Scientist: The target is an OmpA family protein from Xanthomonadaceae, possibly just one domain of it. Its site spans a helical face, an adjoining loop and the edge of a strand. The starting design is an 89-residue minibinder that meets it with two helices.

Target sequence: MLPVNGWLGGDGVVSASAVSAAHAPASTVDDRLAKVYFDVGSAVVPADASTRLSAVLGRLHTDPASRASVSGFHDRSGDAAFNQELSKQRAQAIAQWLLVNGVSEDRIALEKPVETTGDGDPMEARRVEVQVR

Starting design: PPPPPDPDDPDDDEDEGMSPEVKDKLFEIYQRMNMPLMEMLWDMLKESDDPEEKAMIRQMMKEHAQAYNEKARRYRARKAREARRAAQQ

Predicted complex (target, then binder):
Amino acid sequence: MLPVNGWLGGDGVVSASAVSAAHAPASTVDDRLAKVYFDVGSAVVPADASTRLSAVLGRLHTDPASRASVSGFHDRSGDAAFNQELSKQRAQAIAQWLLVNGVSEDRIALEKPVETTGDGDPMEARRVEVQVR
Amino acid sequence: PPPPPDPDDPDDDEDEGMSPEVKDKLFEIYQRMNMPLMEMLWDMLKESDDPEEKAMIRQMMKEHAQAYNEKARRYRARKAREARRAAQQ
């Protein structure tokens, strides 16, 4: 017996042919969260930051009411004070990157450092997340 | 005689006597000294009600952010050059 999947193609209810930006607001493109990963012990903005931040930067430019929350991450291991300070420096470096790229300061929030969970991949403790709200 | 300075990166010759580890640490120290200044400017901007003061603070923040980004770019380029030289020895 045929599945009813063909009925989900109710494309006849909408005008076809016109380009519709609203087609996939929840698509696979994530313009509300970006992750930038830093080298061990470094707060130098990595070379791929522009690539990783391009979608959220585009969202921030096209939606002037949106704001960016910038969070650095660290784990509990090792020298906690050093790791927390490093995570703050990384977040500030990304915030400064956003300023240079035209995001005004009143749209950028530097959040408190976030402790990673689960003792997972050490790379996750070297990231900064930019979340568009 | 030592090779002539690289005209694209004159700082490279000024640091010839320093280890790569010391150069990296100096950049980290620069960033740590600059961080409280940027936080202070950010806080002052949010608390200010004077449009002329806000404009001045925004300009200072932009200049510091641009200077940091340029130093970060030079740091990455220097690290890449140092890695290439080490691989050739």
């Amino acid at each position: 017996m045929l599945p009813v999947n063909g009925w989900l193609g109710g494309d006849g209810v909408v005008s076809a042919s016109a380009v519709s930006a609203a087609h996939a607001p929840a698509s696979t493109v994530d313009d509300r969260l970006a992750k930038v990963y830093f080298d061990v012990g470094s707060a130098v903005v990595p070379a791929d930051a522009s690539t990783r931040l391009s979608a959220v930067l585009g969202r921030l430019h096209t939606d002037p009411a949106s704001r960016a929350s910038v969070s650095g991450f660290h784990d509990r291991s090792g020298d906690a004070a050093f790791n927390q300070e490093l995570s703050k420096q990384r977040a500030q470096a990304i915030a400064q990157w956003l300023l240079v790229n035209g995001v005004s300061e009143d749209r950028i929030a530097l959040e408190k450092p976030v402790e990673t969970t689960g003792d997972g991949d050490p790379m996750e403790a070297r990231r900064v997340e930019v979340q568009v709200r | 005689p030592p090779p002539p300075p690289d005209p694209d990166d004159p700082d490279d010759d000024e640091d010839e006597g320093m280890s790569p580890e010391v150069k990296d640490k100096l950049f980290e120290i620069y960033q740590r000294m600059n961080m409280p200044l940027m936080e202070m400017l950010w806080d002052m901007l949010k608390e200010s009600d004077d449009p002329e003061e806000k404009a001045m603070i925004r300009q200072m923040m932009k200049e510091h952010a641009q200077a940091y980004n340029e130093k970060a770019r030079r740091y990455r380029a220097r690290k890449a050059r140092e890695a290439r030289r080490a691989a050739q020895q």

Colleague: All structures and binding outcomes here are predictions, with no measured affinities behind them. Each variant mutates the binder and is compared with the best design so far.

Scientist: What does Met38Pro/Trp42Ser/Tyr75Phe do?

Colleague: It is predicted to impair binding, and no reliable pose emerges. In the starting design, Met38 and Trp42 on the first helix cover the target's Gln96, Ala95, Leu99 and Ile108, while Tyr75 on the second meets its Val44. Proline may disrupt the helix and serine removes bulk, but their effects cannot be separated.

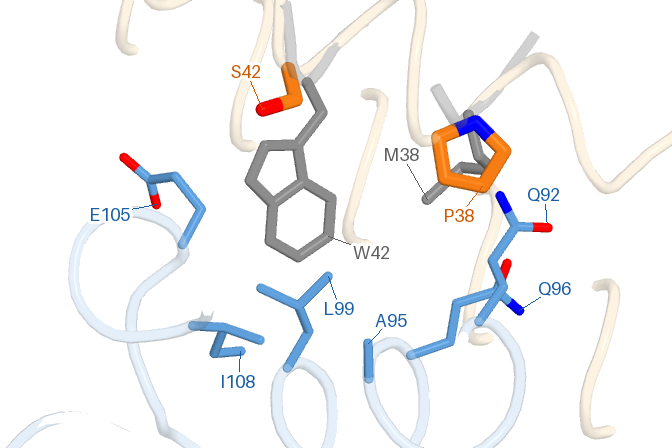
Trp42Ser and Met38Pro, laid onto the earlier pose near target Gln96, Leu99 and Ile108, with old side chains gray, new ones orange and target residues blue. Throughout, dashed lines are the polar contacts of just the one model drawn; the description keeps to bonds found in a majority of the models.

Scientist: And Arg32Tyr/Glu39Leu/Arg58Gln?

Colleague: Computed binding goes down, again without a dependable pose. The first-helix residues Arg32 and Glu39 had little or no target contact, whereas Arg58 on the second helix formed a salt bridge with the target's Glu105. Losing that charge may contribute.

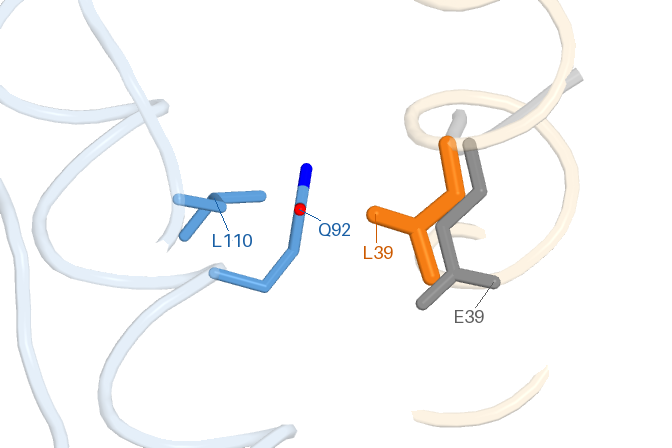
Glu39Leu with target Gln92 and Leu110.

Scientist: What about Asn69Leu, in the second helix?

Colleague: The predicted effect is strongly positive. Asparagine only grazed the target's Gln96, Trp97 and Val100; leucine settles against the latter two, probably because a nonpolar side chain suits that greasy patch. The binder's Gln31 also gains a hydrogen bond to the backbone of target Ala43, and its Arg76 reaches target Pro46. This becomes the best design so far.

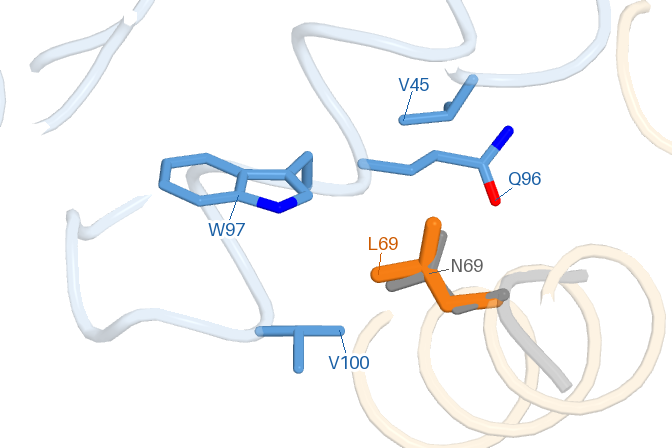
Asn69Leu with target Val45, Gln96, Trp97 and Val100.

Scientist: One turn back along that helix, how does Ala65Trp fare?

Colleague: It is expected to reduce affinity sharply. Alanine rested against the target's Gln96, and with tryptophan the binder has no trustworthy placement. The large ring probably cannot fit where the helices approach closely.

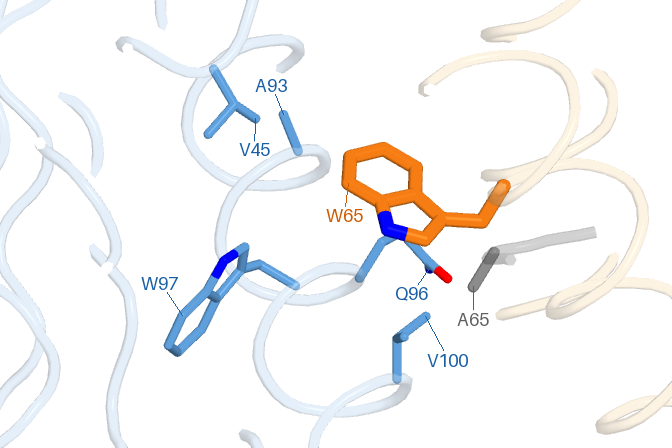
Ala65Trp with target Ala93, Gln96, Trp97 and Val100.

Scientist: What comes of Gln31Leu/Tyr68Val/Leu69Lys?

Colleague: Computed binding goes down steeply, and the pose is uncertain. The binder's Gln31 and Tyr68 both hydrogen-bonded to the backbone of target Ala43, which their replacements' side chains cannot do. Lysine also brings charge to the nonpolar patch Leu69 covered. Any of these could matter.

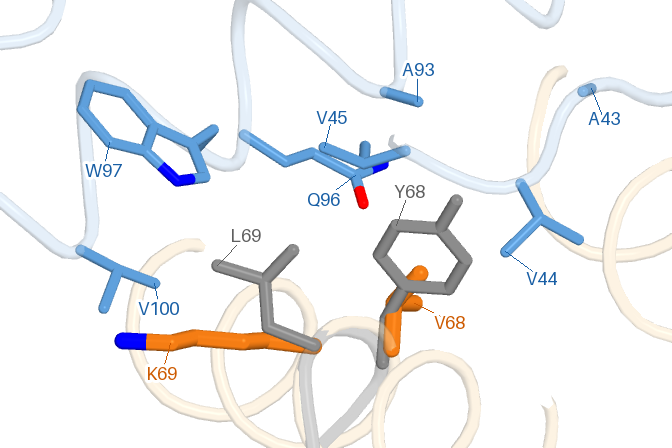
Leu69Lys and Tyr68Val with target Ala43, Trp97 and Val100.

Scientist: And Met35Phe, in the first helix?

Colleague: It is predicted to improve binding. Methionine lay against the target's Lys88, Gln89 and Gln92. Phenylalanine gives up Lys88, adds Ala43 and Ala93, and has a hydrogen bond to Gln92 involving backbone. The ring appears to fill the space between the target's loop and helix, outweighing the loss of binder Gln31's hydrogen bond. It joins Leu69 in the best design so far.

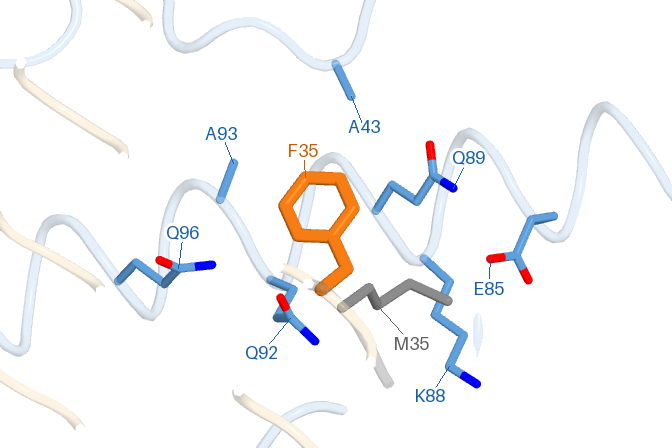
Met35Phe with target Ala43, Gln89, Gln92 and Ala93.

Scientist: How does Phe35Ile/Leu45Phe/Tyr75His compare?

Colleague: The predicted effect is strongly negative. Isoleucine keeps only target Gln89 from the ring's contacts, His75 lets go of target Val44, and binder Tyr68 loses target Ala93. Phe45, on the first helix, still meets target Glu105. Thinner packing around the target's loop is a plausible cause.

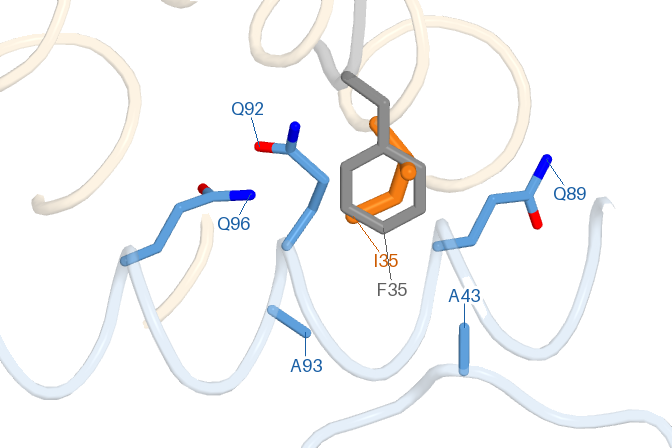
Phe35Ile with target Ala43, Gln89, Gln92 and Ala93.

Scientist: What happens with Leu69Met?

Colleague: Computed binding holds about steady. Methionine keeps leucine's contacts with the target's Val45, Trp97 and Val100 and adds Gln96. Either nonpolar chain seems adequate, and leucine stays.

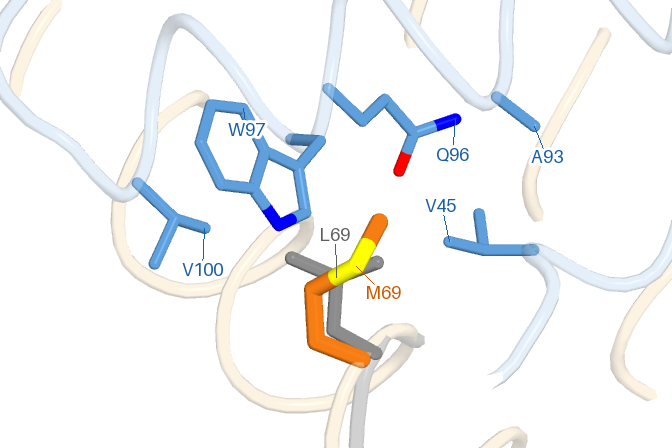
Leu69Met with target Val45, Gln96, Trp97 and Val100.

Scientist: And Gln66Leu/Tyr68Asn/Arg76Val, all in the second helix?

Colleague: That variant is expected to reduce affinity. Leu66 still touches target Val100, but Asn68 trades tyrosine's contacts with target Ala43, Val45 and Ala93 for a hydrogen bond to Gln96. Arg76 lay along the target's Val44, Pro46 and Ala47 and hydrogen-bonded to its Val45 backbone; valine hardly reaches that loop. Both shortenings may loosen the hold there.

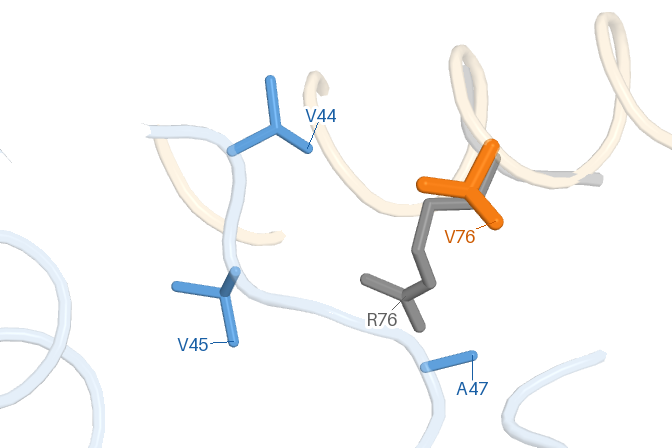
Arg76Val with target Val44, Val45 and Ala47, the old binder laid onto the new pose.

Scientist: What does Ala65Asn give?

Colleague: It is predicted to impair binding severely. Asparagine loses alanine's contact with target Gln96 and only brushes Val100. The binder's Asn34, Gln66 and Leu69 also lose their respective contacts with target Gln96, Val100 and Trp97. Even modest extra bulk seems to unsettle the neighbors.

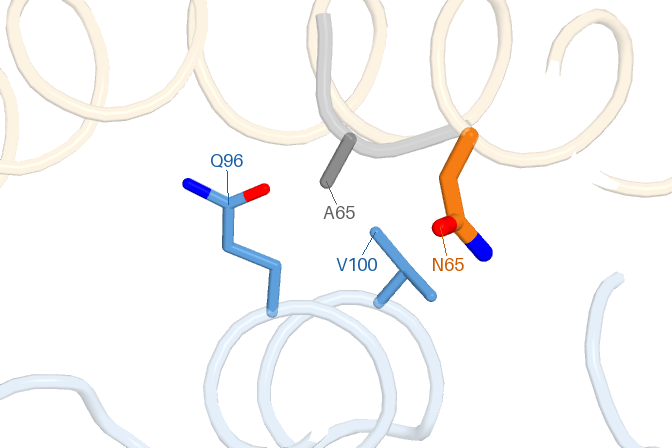
Ala65Asn with target Gln96 and Val100.

Scientist: How about Trp42Arg?

Colleague: The predicted effect is roughly neutral. Arginine gives up tryptophan's packing on the target's Ala95, Leu99 and Ile108 but forms a salt bridge with its Glu105. The binder's Arg58 loses its own bridge, and Phe35 its hydrogen bond. The new charge pair may offset these losses, but tryptophan stays.

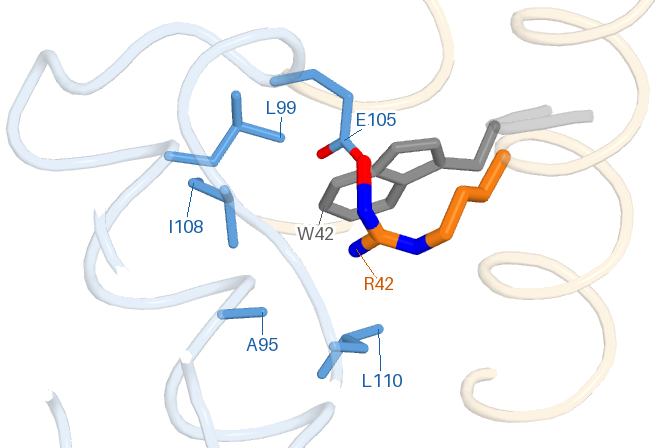
Trp42Arg with target Ala95, Leu99, Glu105 and Ile108.

Scientist: And Gln66Ala?

Colleague: Expected affinity is about the same. Glutamine leaned on target Val100 and alanine scarcely reaches it, suggesting that this contact contributes little. Glutamine is kept.

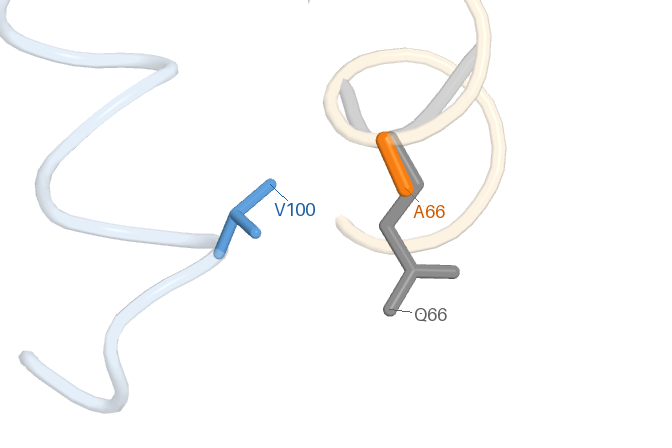
Gln66Ala with target Val100.

Scientist: What is the result of Arg58Lys?

Colleague: Computed binding hardly moves. Lysine still lies against target Glu105 but without arginine's salt bridge, so that bridge appears dispensable, at least while the positive charge remains. Arginine stays.

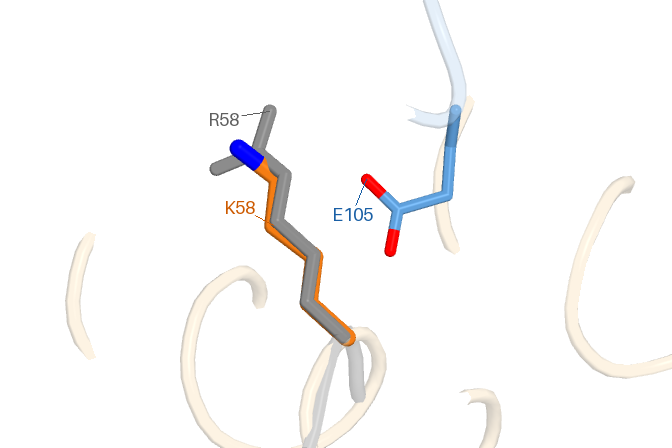
Arg58Lys with target Glu105.

Scientist: And Phe35Tyr?

Colleague: It is predicted to leave binding much as it was. Tyrosine retains the target's Gln89 and Gln92, exchanging Ala43 and Ala93 for Lys88, while binder Gln31 regains its hydrogen bond. Either ring seems to serve, and phenylalanine remains.

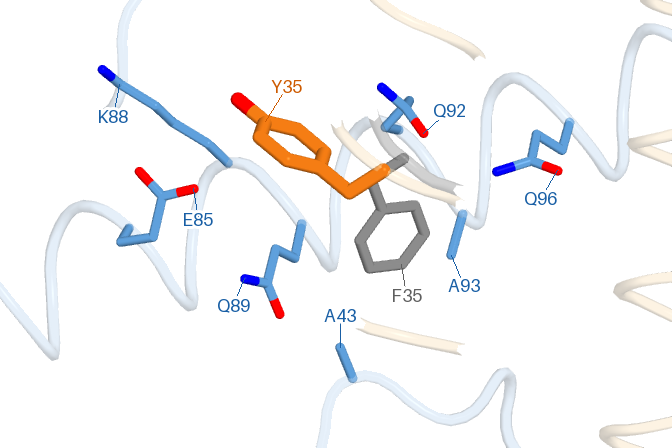
Phe35Tyr with target Ala43, Lys88, Gln89, Gln92 and Ala93.

Scientist: What does Glu39Arg do?

Colleague: The predicted effect is negligible. Glutamate had a salt bridge with target Lys88 in this design, whereas arginine makes no lasting contact, and binder Phe35 loses its hydrogen bond. Exposed charge pairs often add little, which may apply here. Glutamate is retained.

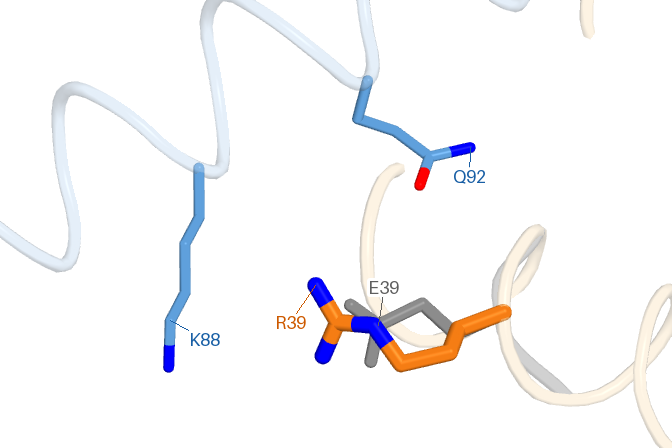
Glu39Arg with target Lys88 and Gln92.

Scientist: How does Asn34Ser/Phe35His/Ala65Leu fare?

Colleague: It is expected to reduce affinity greatly. Ser34, on the first helix, loses asparagine's hydrogen bond to target Gln96, and His35 no longer reaches target Ala43 or Ala93. Leu65 adds target Val100, and other contacts rearrange. Crowding at binder position 65 would fit the earlier variants, though all three mutations may contribute.

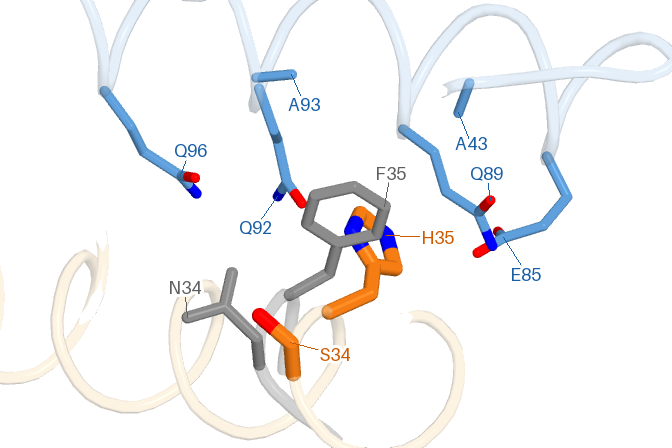
Phe35His and Asn34Ser with target Ala43, Gln92, Ala93 and Gln96.

Scientist: What about Gln31Glu/Leu45Val/Lys62Arg?

Colleague: Computed binding goes up. The mutated positions keep their contacts: Glu31 skims target Ala43 and Val44, Val45 meets target Glu105, and Arg62, on the second helix, skims target Leu99 and Val100. Elsewhere, binder Arg58 gains a salt bridge with target Asp106 and Met61 reaches target Leu99, while Tyr68 loses target Ala43 and Ala93. The binder may sit a little differently, but the contacts do not single out a cause. All three are carried forward.

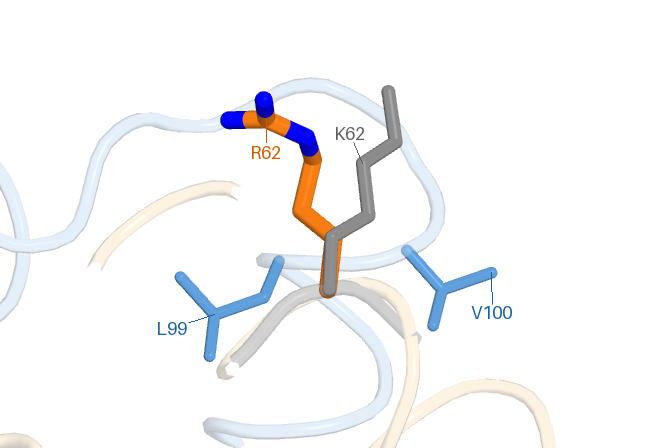
Lys62Arg with target Leu99 and Val100.

Scientist: And Asn34Asp/Glu39Asp/Ala65Val?

Colleague: The predicted effect is heavily negative. Asp34 loses the hydrogen bond to target Gln96, Asp39 remains peripheral, and Val65 adds target Val100. Binder Tyr68 recovers its hydrogen bond, but Trp42 loses target Leu99, Arg58 loses target Asp106, and Met61 loses target Glu105. Bulk at position 65 is again a suspect, alongside the change at 34.

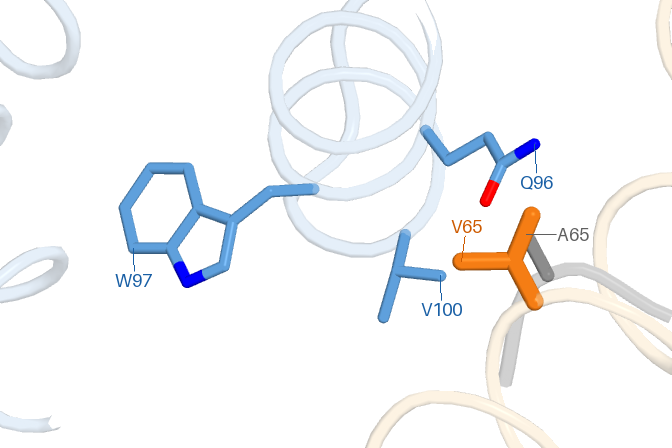
Ala65Val with target Gln96, Trp97 and Val100.

Scientist: Which design is best overall?

Colleague: The one carrying Gln31Glu/Met35Phe/Leu45Val/Lys62Arg/Asn69Leu. It is predicted to improve binding greatly over the start, with a confidently modelled interface.

Its sequence is: PPPPPDPDDPDDDEDEGMSPEVKDKLFEIYERMNFPLMEMLWDMVKESDDPEEKAMIRQMMREHAQAYLEKARRYRARKAREARRAAQQ

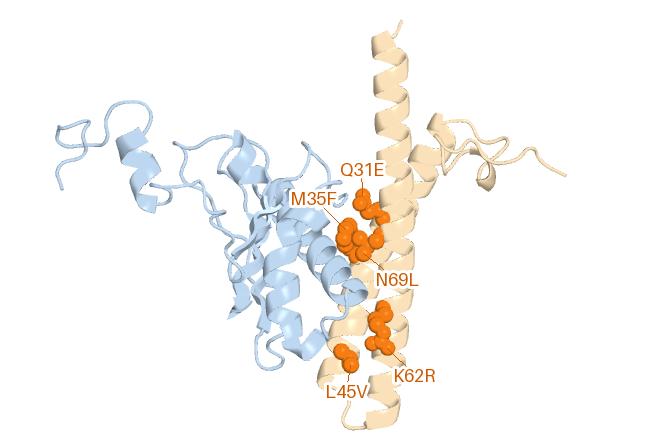
The whole final complex, with the target pale blue, the binder pale orange and side chains differing from the start as orange spheres.

Scientist: So what does this target want from a binder?

Colleague: The predictions favor leucine or methionine at binder position 69, against the target's Trp97 and Val100, and phenylalanine or tyrosine at 35, beside its Gln89 and Gln92. They favor alanine at 65, facing target Gln96: every larger replacement, alone or in combination, is predicted to impair binding badly.

They also support keeping binder Asn34 and Met38 against target Gln96, and Tyr68, Tyr75 and Arg76 near the target's loop, though that evidence comes only from combined mutations. Near target Glu105, binder position 42 accepts tryptophan or arginine, and 58 arginine or lysine; positions 39 and 66 appear forgiving. The changes to avoid are bulk at 65 and, less certainly, charge at 69, proline within the first helix, and shorter side chains along the target's loop.